# Mutating a nanobody against a Nocardia HTH domain protein

The target is an HTH domain-containing protein from Nocardia.

Target sequence: MALTETKAKVLGALAESERRLTVRELSELTELSERVADQDAAELERSGLAQGNGRGYRITGAGRALASKPVYREYGR

Starting nanobody, numbered sequentially along the chain: QVQLQESGGGLVQAGGSLRLSCAGSGRFSSVIAMAWFRQAPGKEREFVSSIGRYLGRTVYRDSVKGRFTIARDNAANAVYLQMNSLKPEDTAVYYCAARDIFSGVDYWGQGTQVTVSS

Co-folded model of the target and the binder:
């Protein structure tokens, strides 16, 4: 799947996080407007890469599989 | 496409310090982490430290914890490695790396030599 630049930023922030991130937190971390961060997170949810509720978004297993693992864990191969 | 250029390597006596820099250029929108690796002659390249692009979470190889500190400047697409209490075993070529979110694509610098004399 090809991601737009802004969606790649949102997915990256979700992949780094161990918890749900609010739209405001996504906006702050990615430096995107809240509107763009929300639109991108919702689109990631429609694609099964994120899961939202009234408190924010978290990455799904499918989303984490798409996102790169932390560099440390990858280079042991 | 991402390009990385390391600097700051050199010759230093054991117990000394060096600060490595890595300047990035190109499109960083899909980069999710930056890292330092090192390779001594005749050995496999090994992980040293990494930092996440968004939350700034750090990971260190056990043998450098407490001596090395990774830092970032996202506006400059840069990562730094402060190396204190250097030991001869830290002698290696140090490489900067950037991990792309699309997995299987890692960008690498050309490396900077660090030599620690006893």
């Amino acid at each position: 799947m090809a991601l737009t630049e802004t969606k790649a930023k949102v997915l990256g922030a979700l992949a780094e996080s161990e918890r749900r991130l609010t739209v405001r937190e996504l906006s702050e971390l990615t430096e995107l407007s809240e509107r763009v961060a929300d639109q991108d997170a919702a689109e990631l949810e429609r694609s099964g890469l994120a899961q939202g509720n009234g408190r924010g978004y978290r990455i799904t297993g499918a989303g984490r599989a798409l996102a790169s693992k932390p560099v440390y864990r990858e280079y042991g191969r | 496409q991402v390009q990385l250029q390391e600097s700051g390597g050199g010759l230093v006596q054991a117990g000394g310090s060096l600060r490595l820099s890595c300047a990035g250029s190109g499109r960083f929108s899909s980069v999710i982490a930056m890292a330092w690796f090192r390779q001594a002659p005749g050995k496999e390249r090994e992980f040293v430290s990494s930092i996440g692009r968004y939350l700034g979470r750090t990971v260190y190889r056990d043998s450098v914890k407490g001596r090395f500190t990774i830092a970032r400047d996202n506006a400059a697409n840069a990562v730094y490695l402060q190396m204190n209490s250097l030991k001869p075993e830290d002698t290696a070529v140090y490489y900067c790396a950037a991990r792309d979110i699309f997995s299987g694509v890692d960008y690498w610098g050309q490396g900077t030599q660090v030599t620690v004399s006893s």

All structures and binding effects described here are computed, not measured.

Mutant 1. Arg27→Tyr in CDR1 with Ile101→Tyr in CDR3 underperforms the starting design in silico. Arg27 forms a salt bridge with target Glu5, which the uncharged tyrosine only grazes. Tyr101 keeps the isoleucine's contacts with target Leu11 and Ala67, adds Gly12 and Ser68, and hydrogen-bonds to the Ala8 backbone, but the pose shifts. Either the lost charge pair or the larger ring could be responsible. The starting sequence remains the working design.

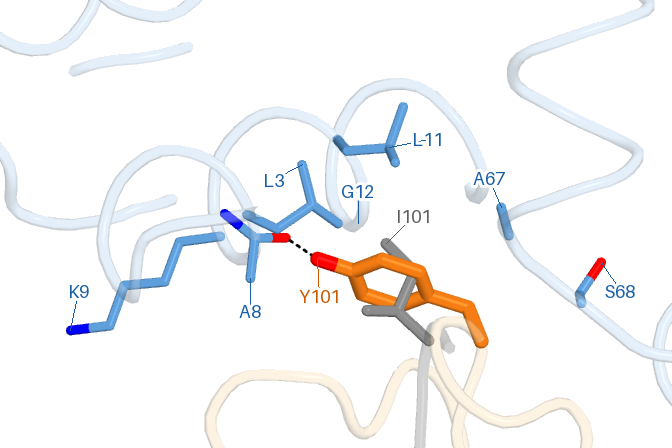
Ile101→Tyr near target Ala8, Leu11 and Ala67, with the old side chain gray, the new one orange and target residues blue. In every panel, a dashed line is a polar contact in that particular model; a bond that most other predictions lack is treated as absent in the text.

Mutant 2. Ala35→Leu in CDR1 with Gly52→Arg in CDR2 underperforms in silico. Ala35 makes no lasting contact with the target, and Gly52 just brushes target Glu16. The mutant cannot be placed reliably on the target. Both mutations add bulk, so crowding is plausible, though their effects cannot be separated.

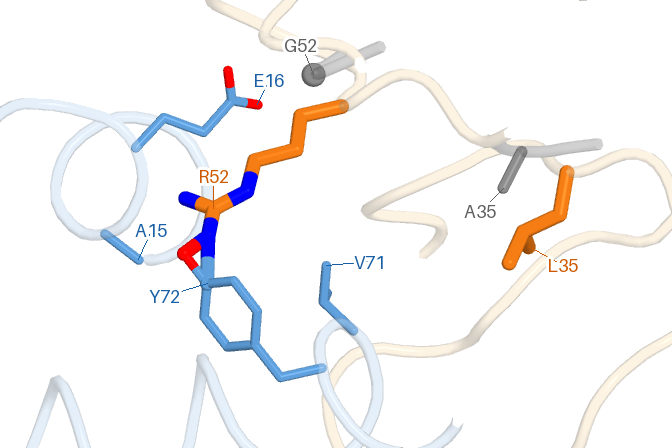
Gly52→Arg and Ala35→Leu, with target Ala15, Glu16, Val71 and Tyr72.

Mutant 3. Combining Leu55→Ser in CDR2 with Arg99→His in CDR3 gives a mutant that underperforms in silico. Leu55 rests against target Glu16, Ser17 and Leu29, while Arg99 skims Lys69, Val71 and Tyr75. No dependable pose emerges. A small, polar serine may cover target Leu29 poorly, but the histidine could also contribute.

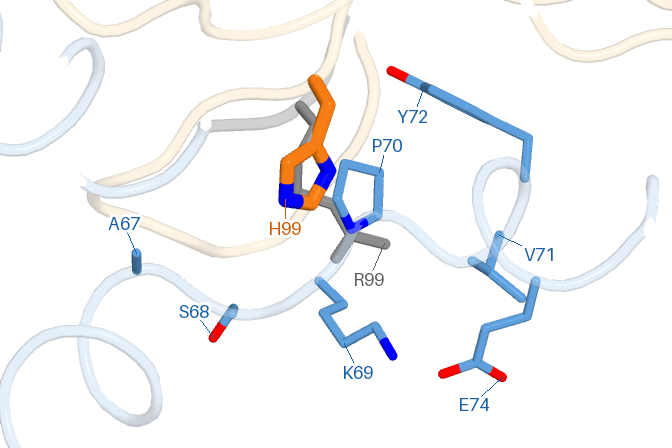
Arg99→His near target Lys69, Val71 and Tyr72.

Mutant 4. Asp106→Pro in CDR3 performs about level with the working design in silico. The aspartate lies against target Tyr75 and hydrogen-bonds to it, whereas proline holds no regular contact. That interaction therefore seems to add little to predicted binding. The working design stays unchanged.

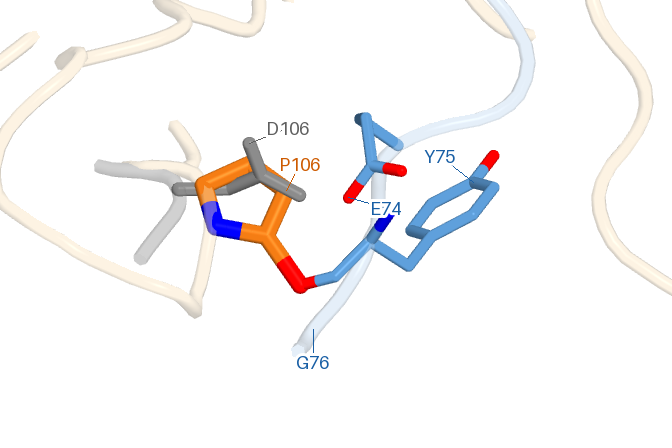
Asp106→Pro beside target Glu74, Tyr75 and Gly76.

Mutant 5. With Leu55→Tyr and the CDR3 mutation Ser103→His, the nanobody underperforms in silico. Tyr55 keeps the leucine's contacts and its backbone hydrogen bond to target Glu16, and position 103 stays clear of the target. Binder Ile32 settles against target Gly12, while binder Tyr54 trades target Lys9 for Leu29. The larger ring may nudge its neighbor, but these contacts do not clearly explain the decline.

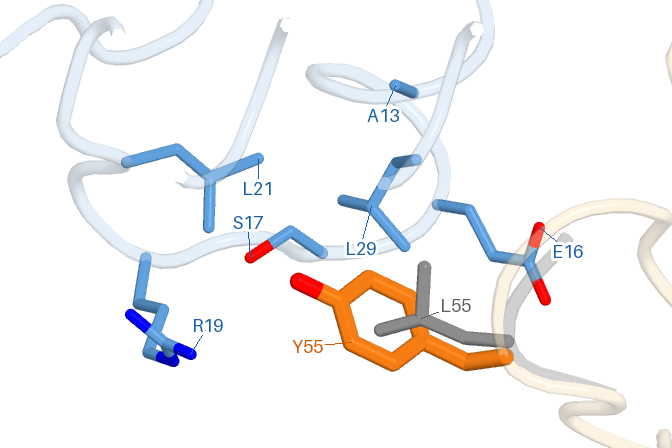
Leu55→Tyr near target Glu16, Ser17 and Leu29, with the old binder overlaid on the new pose.

Mutant 6. Ser30→Arg in CDR1 with Phe102→Val in CDR3 roughly matches the working design in silico. Ser30 lightly touches target Ala8, and arginine finds no stable partner. Valine meets target Leu3 as phenylalanine does, so this contact does not require a ring. The pair is not carried forward.

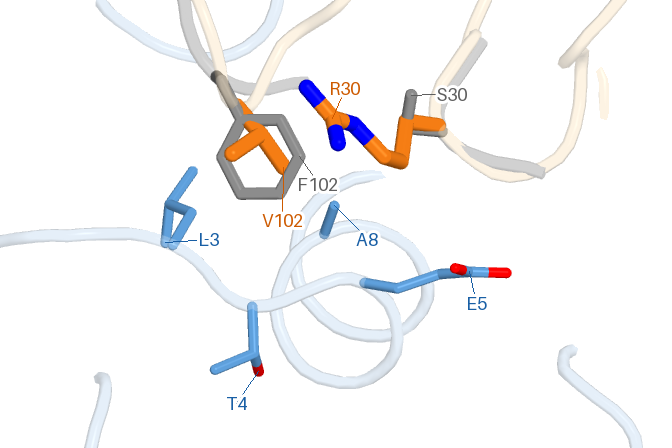
Phe102→Val and Ser30→Arg near target Leu3, Glu5 and Ala8, with the old binder overlaid on the new pose.

Mutant 7. Ala97→Ser and Ile101→Gln, both in CDR3, leave performance in silico about the same. Ser97 gains a hydrogen bond to target Tyr75. Gln101 keeps target Ala67, loses Leu11 and hydrogen-bonds to the backbones of Ala8 and Ser68. Binder Ile32 and Ala33 also reach target Val71, and Ala33 meets Tyr75. The new hydrogen bonds may merely repay the cost of stripping water from polar groups. Neither mutation is kept.

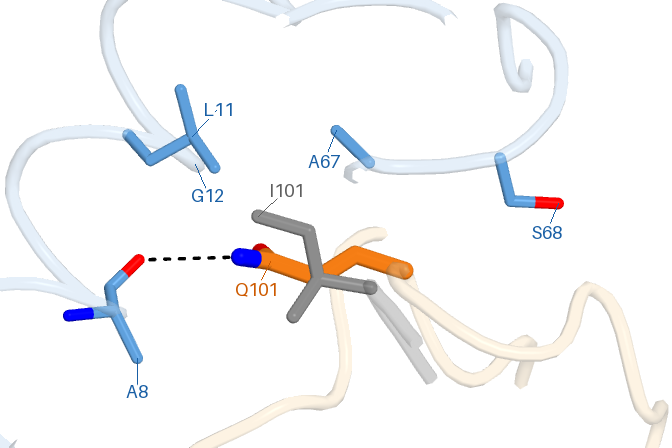
Ile101→Gln among target Ala8, Leu11, Ala67 and Ser68.

Mutant 8. Ile32→Tyr in CDR1 with Tyr54→Asn in CDR2 underperforms badly in silico. In the working design, Ile32 sits at the edge of target Gly12 and Glu16, and the Tyr54 ring covers Lys9, Gly12, Ala13 and Thr30. The mutant's pose is uncertain. Asparagine probably cannot replace that broad cover, and the added bulk at position 32 may also interfere.

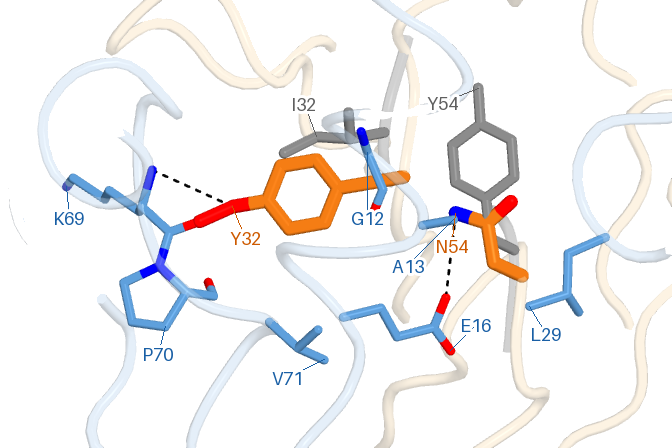
Tyr54→Asn and Ile32→Tyr, with target Gly12, Ala13, Glu16 and Leu29.

Mutant 9. Phe102→Val alone outperforms the working design in silico. The smaller side chain only brushes target Leu3 and Ala8, while binder Ile32 gains contact with target Ala67. Removing the ring may let the neighboring loops seat better. The level result of mutant 6 then suggests that Ser30→Arg offsets this benefit. This mutant becomes the working design.

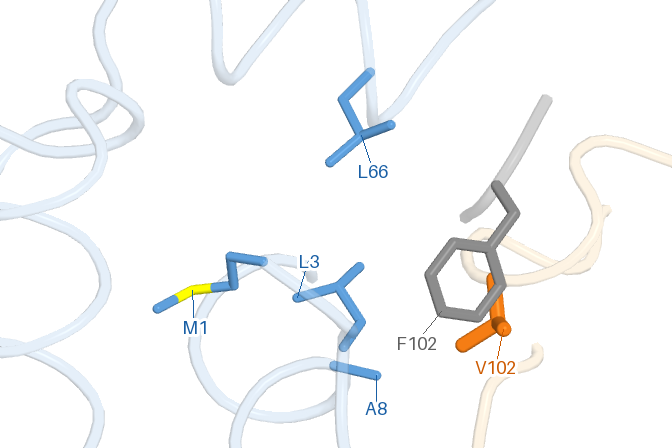
Phe102→Val near target Leu3, Ala8 and Leu66.

Mutant 10. Gly52→Lys underperforms by a wide margin in silico. Where glycine hardly meets the target, lysine presses against Glu16 and Tyr72, and binder Tyr54 also leans on Glu16. However, binder Gly56 and Arg57 lose their backbone hydrogen bonds to that glutamate, and binder Ile32 leaves target Ala67. Despite its complementary charge, lysine appears to take up room that CDR2 needs to cradle target Glu16.

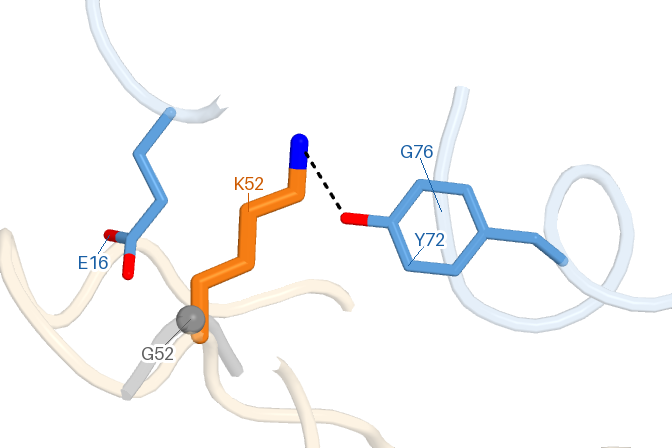
Gly52→Lys beside target Glu16 and Tyr72.

Mutant 11. Gly52→Leu with Asp106→Asn also underperforms heavily in silico, and no reliable pose is found. Asp106 has no persistent target contact in the current working design, and its earlier replacement by proline is tolerated. Leucine at position 52 is thus the likelier cause, suggesting that bulk is a problem there even without a charge.

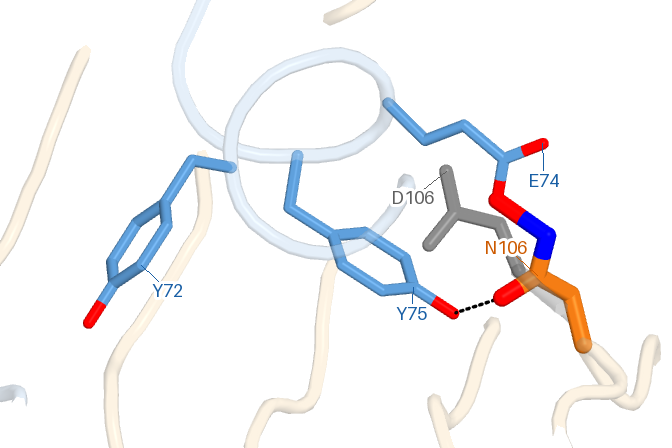
Asp106→Asn near target Tyr72, Glu74 and Tyr75.

Mutant 12. Gly52→Arg paired with Ile101→Pro greatly underperforms in silico. Ile101 nestles against target Ala8, Leu11 and Ala67 in the working design, but the mutant has no trustworthy placement. Proline could distort CDR3, and arginine repeats the suspected crowding at position 52. Either might be enough.

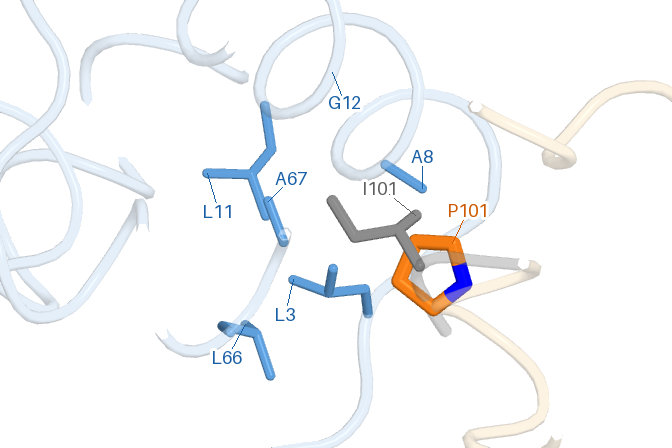
Ile101→Pro among target Leu3, Ala8, Leu11 and Ala67.

Mutant 13. Tyr54→Trp with Arg99→Gly underperforms in silico. Tryptophan preserves the contacts with target Lys9, Gly12 and Ala13 and the backbone bond to Glu16, but exchanges Thr30 for Leu29. Gly99 gives up the arginine's contact with target Tyr72 and only skims Val71, which binder Trp108 now touches. The cost could lie in the larger ring's fit or in a looser CDR3.

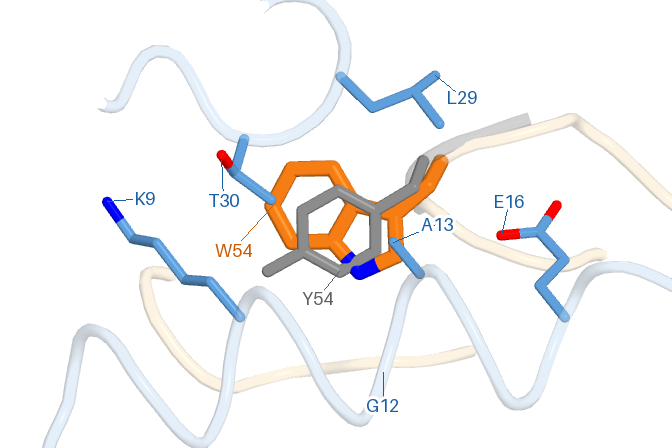
Tyr54→Trp near target Lys9, Gly12, Ala13, Leu29 and Thr30.

Mutant 14. Tyr54→Phe with Leu55→Ile outperforms the working design in silico. Phenylalanine retains all the tyrosine's contacts, including target Thr30, and adds Leu29. Isoleucine still lies against target Glu16, Ser17 and Leu29, and both positions keep their backbone bonds to Glu16. A ring without a hydroxyl may suit this largely nonpolar patch, although the gain cannot be assigned to either mutation alone. Both enter the working design.

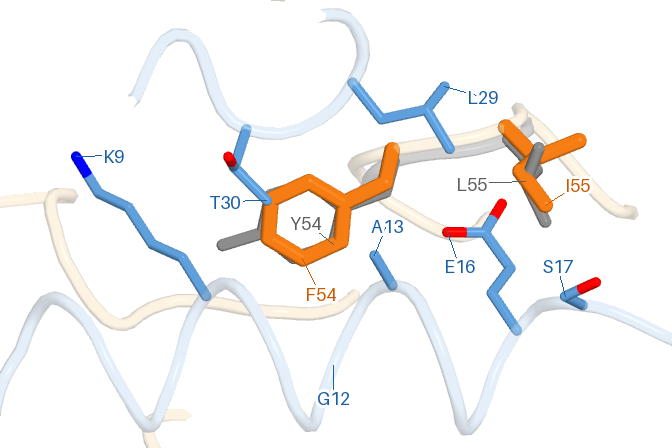
Tyr54→Phe and Leu55→Ile, with target Gly12, Ala13, Glu16, Leu29 and Thr30.

Mutant 15. The pair Gly56→His in CDR2 and Asp106→Leu underperforms sharply in silico. His56 keeps the backbone bond to target Glu16, and Leu106 turns a glancing contact with target Val71 into a firmer one, while binder Ile32 loses target Gly12. These small differences hardly account for so large a drop. One possibility is that the CDR2 turn needs a backbone shape that glycine adopts most easily.

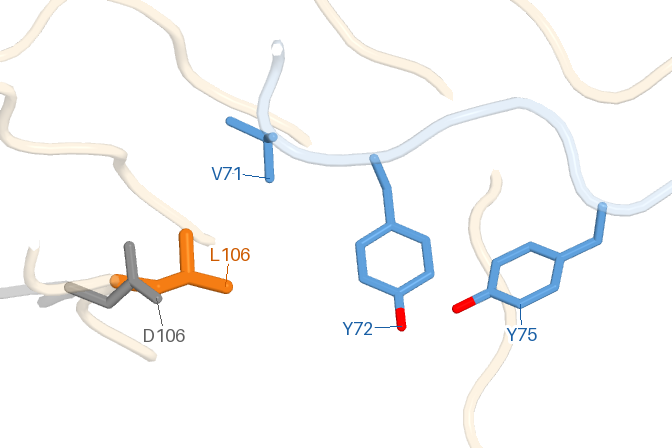
Asp106→Leu near target Val71, Tyr72 and Tyr75.

Mutant 16. Val59→Trp in CDR2 with Asp106→Glu outperforms the working design in silico. Position 59 swaps a faint contact with target Gly76 for an equally faint one with Glu16, and Glu106 loses the aspartate's light touch on target Val71. Binder Arg57 now lies against target Glu18, its salt-bridge partner. The benefit may be indirect, since neither new side chain engages the target much. Both mutations are carried forward.

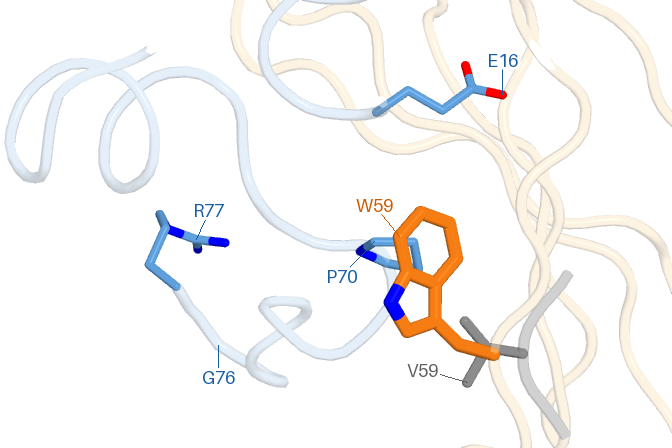
Val59→Trp near target Glu16, Pro70 and Gly76.

Mutant 17. Ile32→Phe strongly underperforms in silico. Isoleucine bridges target Gly12 and Ala67. Phenylalanine keeps Gly12 but leaves Ala67, reaching Ala8 and Lys9 and making a backbone hydrogen bond to Tyr72. Binder Ala33 and Ser50 gain contacts with target Val71, while binder Val102 loses target Leu3. The ring seems to force a less favorable seating despite the new contacts, consistent with the result for tyrosine here in mutant 8.

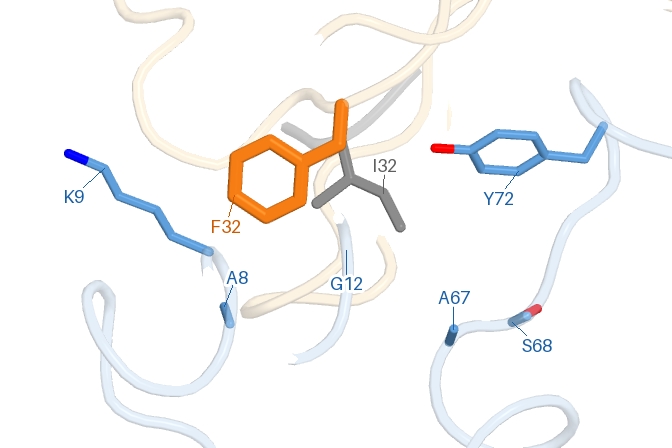
Ile32→Phe among target Ala8, Lys9, Gly12, Ala67 and Tyr72.

Mutant 18. Ser30→His with Trp59→Ile underperforms severely in silico. Ser30 only grazes target Glu5 and Ala8, whereas histidine sits against Glu5, and binder Arg27 loses its salt bridge to that residue. Ile59 gives up the tryptophan's faint contact with target Glu16, and binder Arg99 gains target Val71. Histidine may displace the arginine, but removing the tryptophan could matter too. The working design is retained.

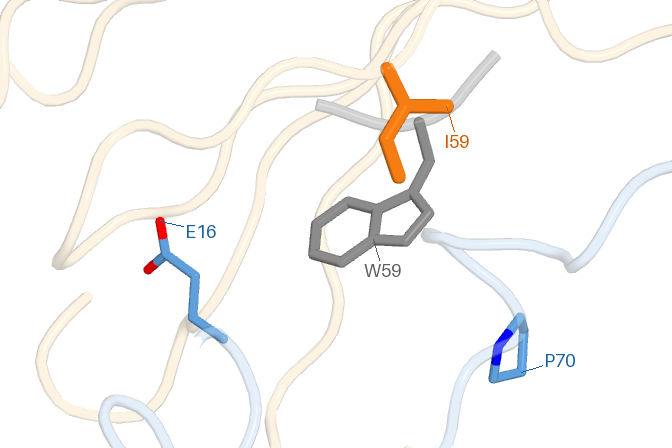
Trp59→Ile near target Glu16 and Pro70.

The best design overall is mutant 16, which far outperforms the starting nanobody in silico and has a confidently predicted interface. It carries Tyr54→Phe, Leu55→Ile, Val59→Trp, Phe102→Val and Asp106→Glu.

Final sequence: QVQLQESGGGLVQAGGSLRLSCAGSGRFSSVIAMAWFRQAPGKEREFVSSIGRFIGRTWYRDSVKGRFTIARDNAANAVYLQMNSLKPEDTAVYYCAARDIVSGVEYWGQGTQVTVSS

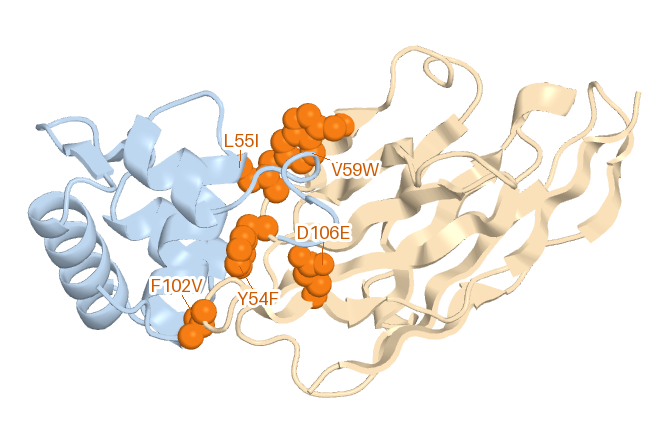
The whole final complex, with the target pale blue, the binder pale orange and side chains that differ from the start as orange spheres.

For this target, the predictions favor a CDR2 that holds target Glu16 through backbone hydrogen bonds from binder residues 53 to 57. Glycine is preferred at binder position 52, where every larger residue tried belongs to an underperforming mutant, and is the cautious choice at 56. The favored pairing at 54 and 55 is phenylalanine and isoleucine, an aromatic ring and an aliphatic side chain that cover target Gly12, Ala13, Leu29 and Thr30 between them.

Around this center, the predictions favor compact hydrophobic side chains: binder Ile32 against target Gly12 and Ala67, and binder Ile101 and Val102 near target Leu3 and Ala8. Binder Arg27 and Arg57 supply positive charges for target Glu5 and Glu18, and framework Phe37 meets target Tyr75. Binder Trp59 and Glu106 are favored as a pair, though their separate roles are unresolved.

The predictions argue against bulk at binder position 52 and rings at 32 or 102, and less firmly against small polar residues at 54 and 55 or large ones at 30. Added contacts alone do not ensure better predicted binding, particularly when they cost the backbone bonds to target Glu16 or the salt bridge to target Glu5.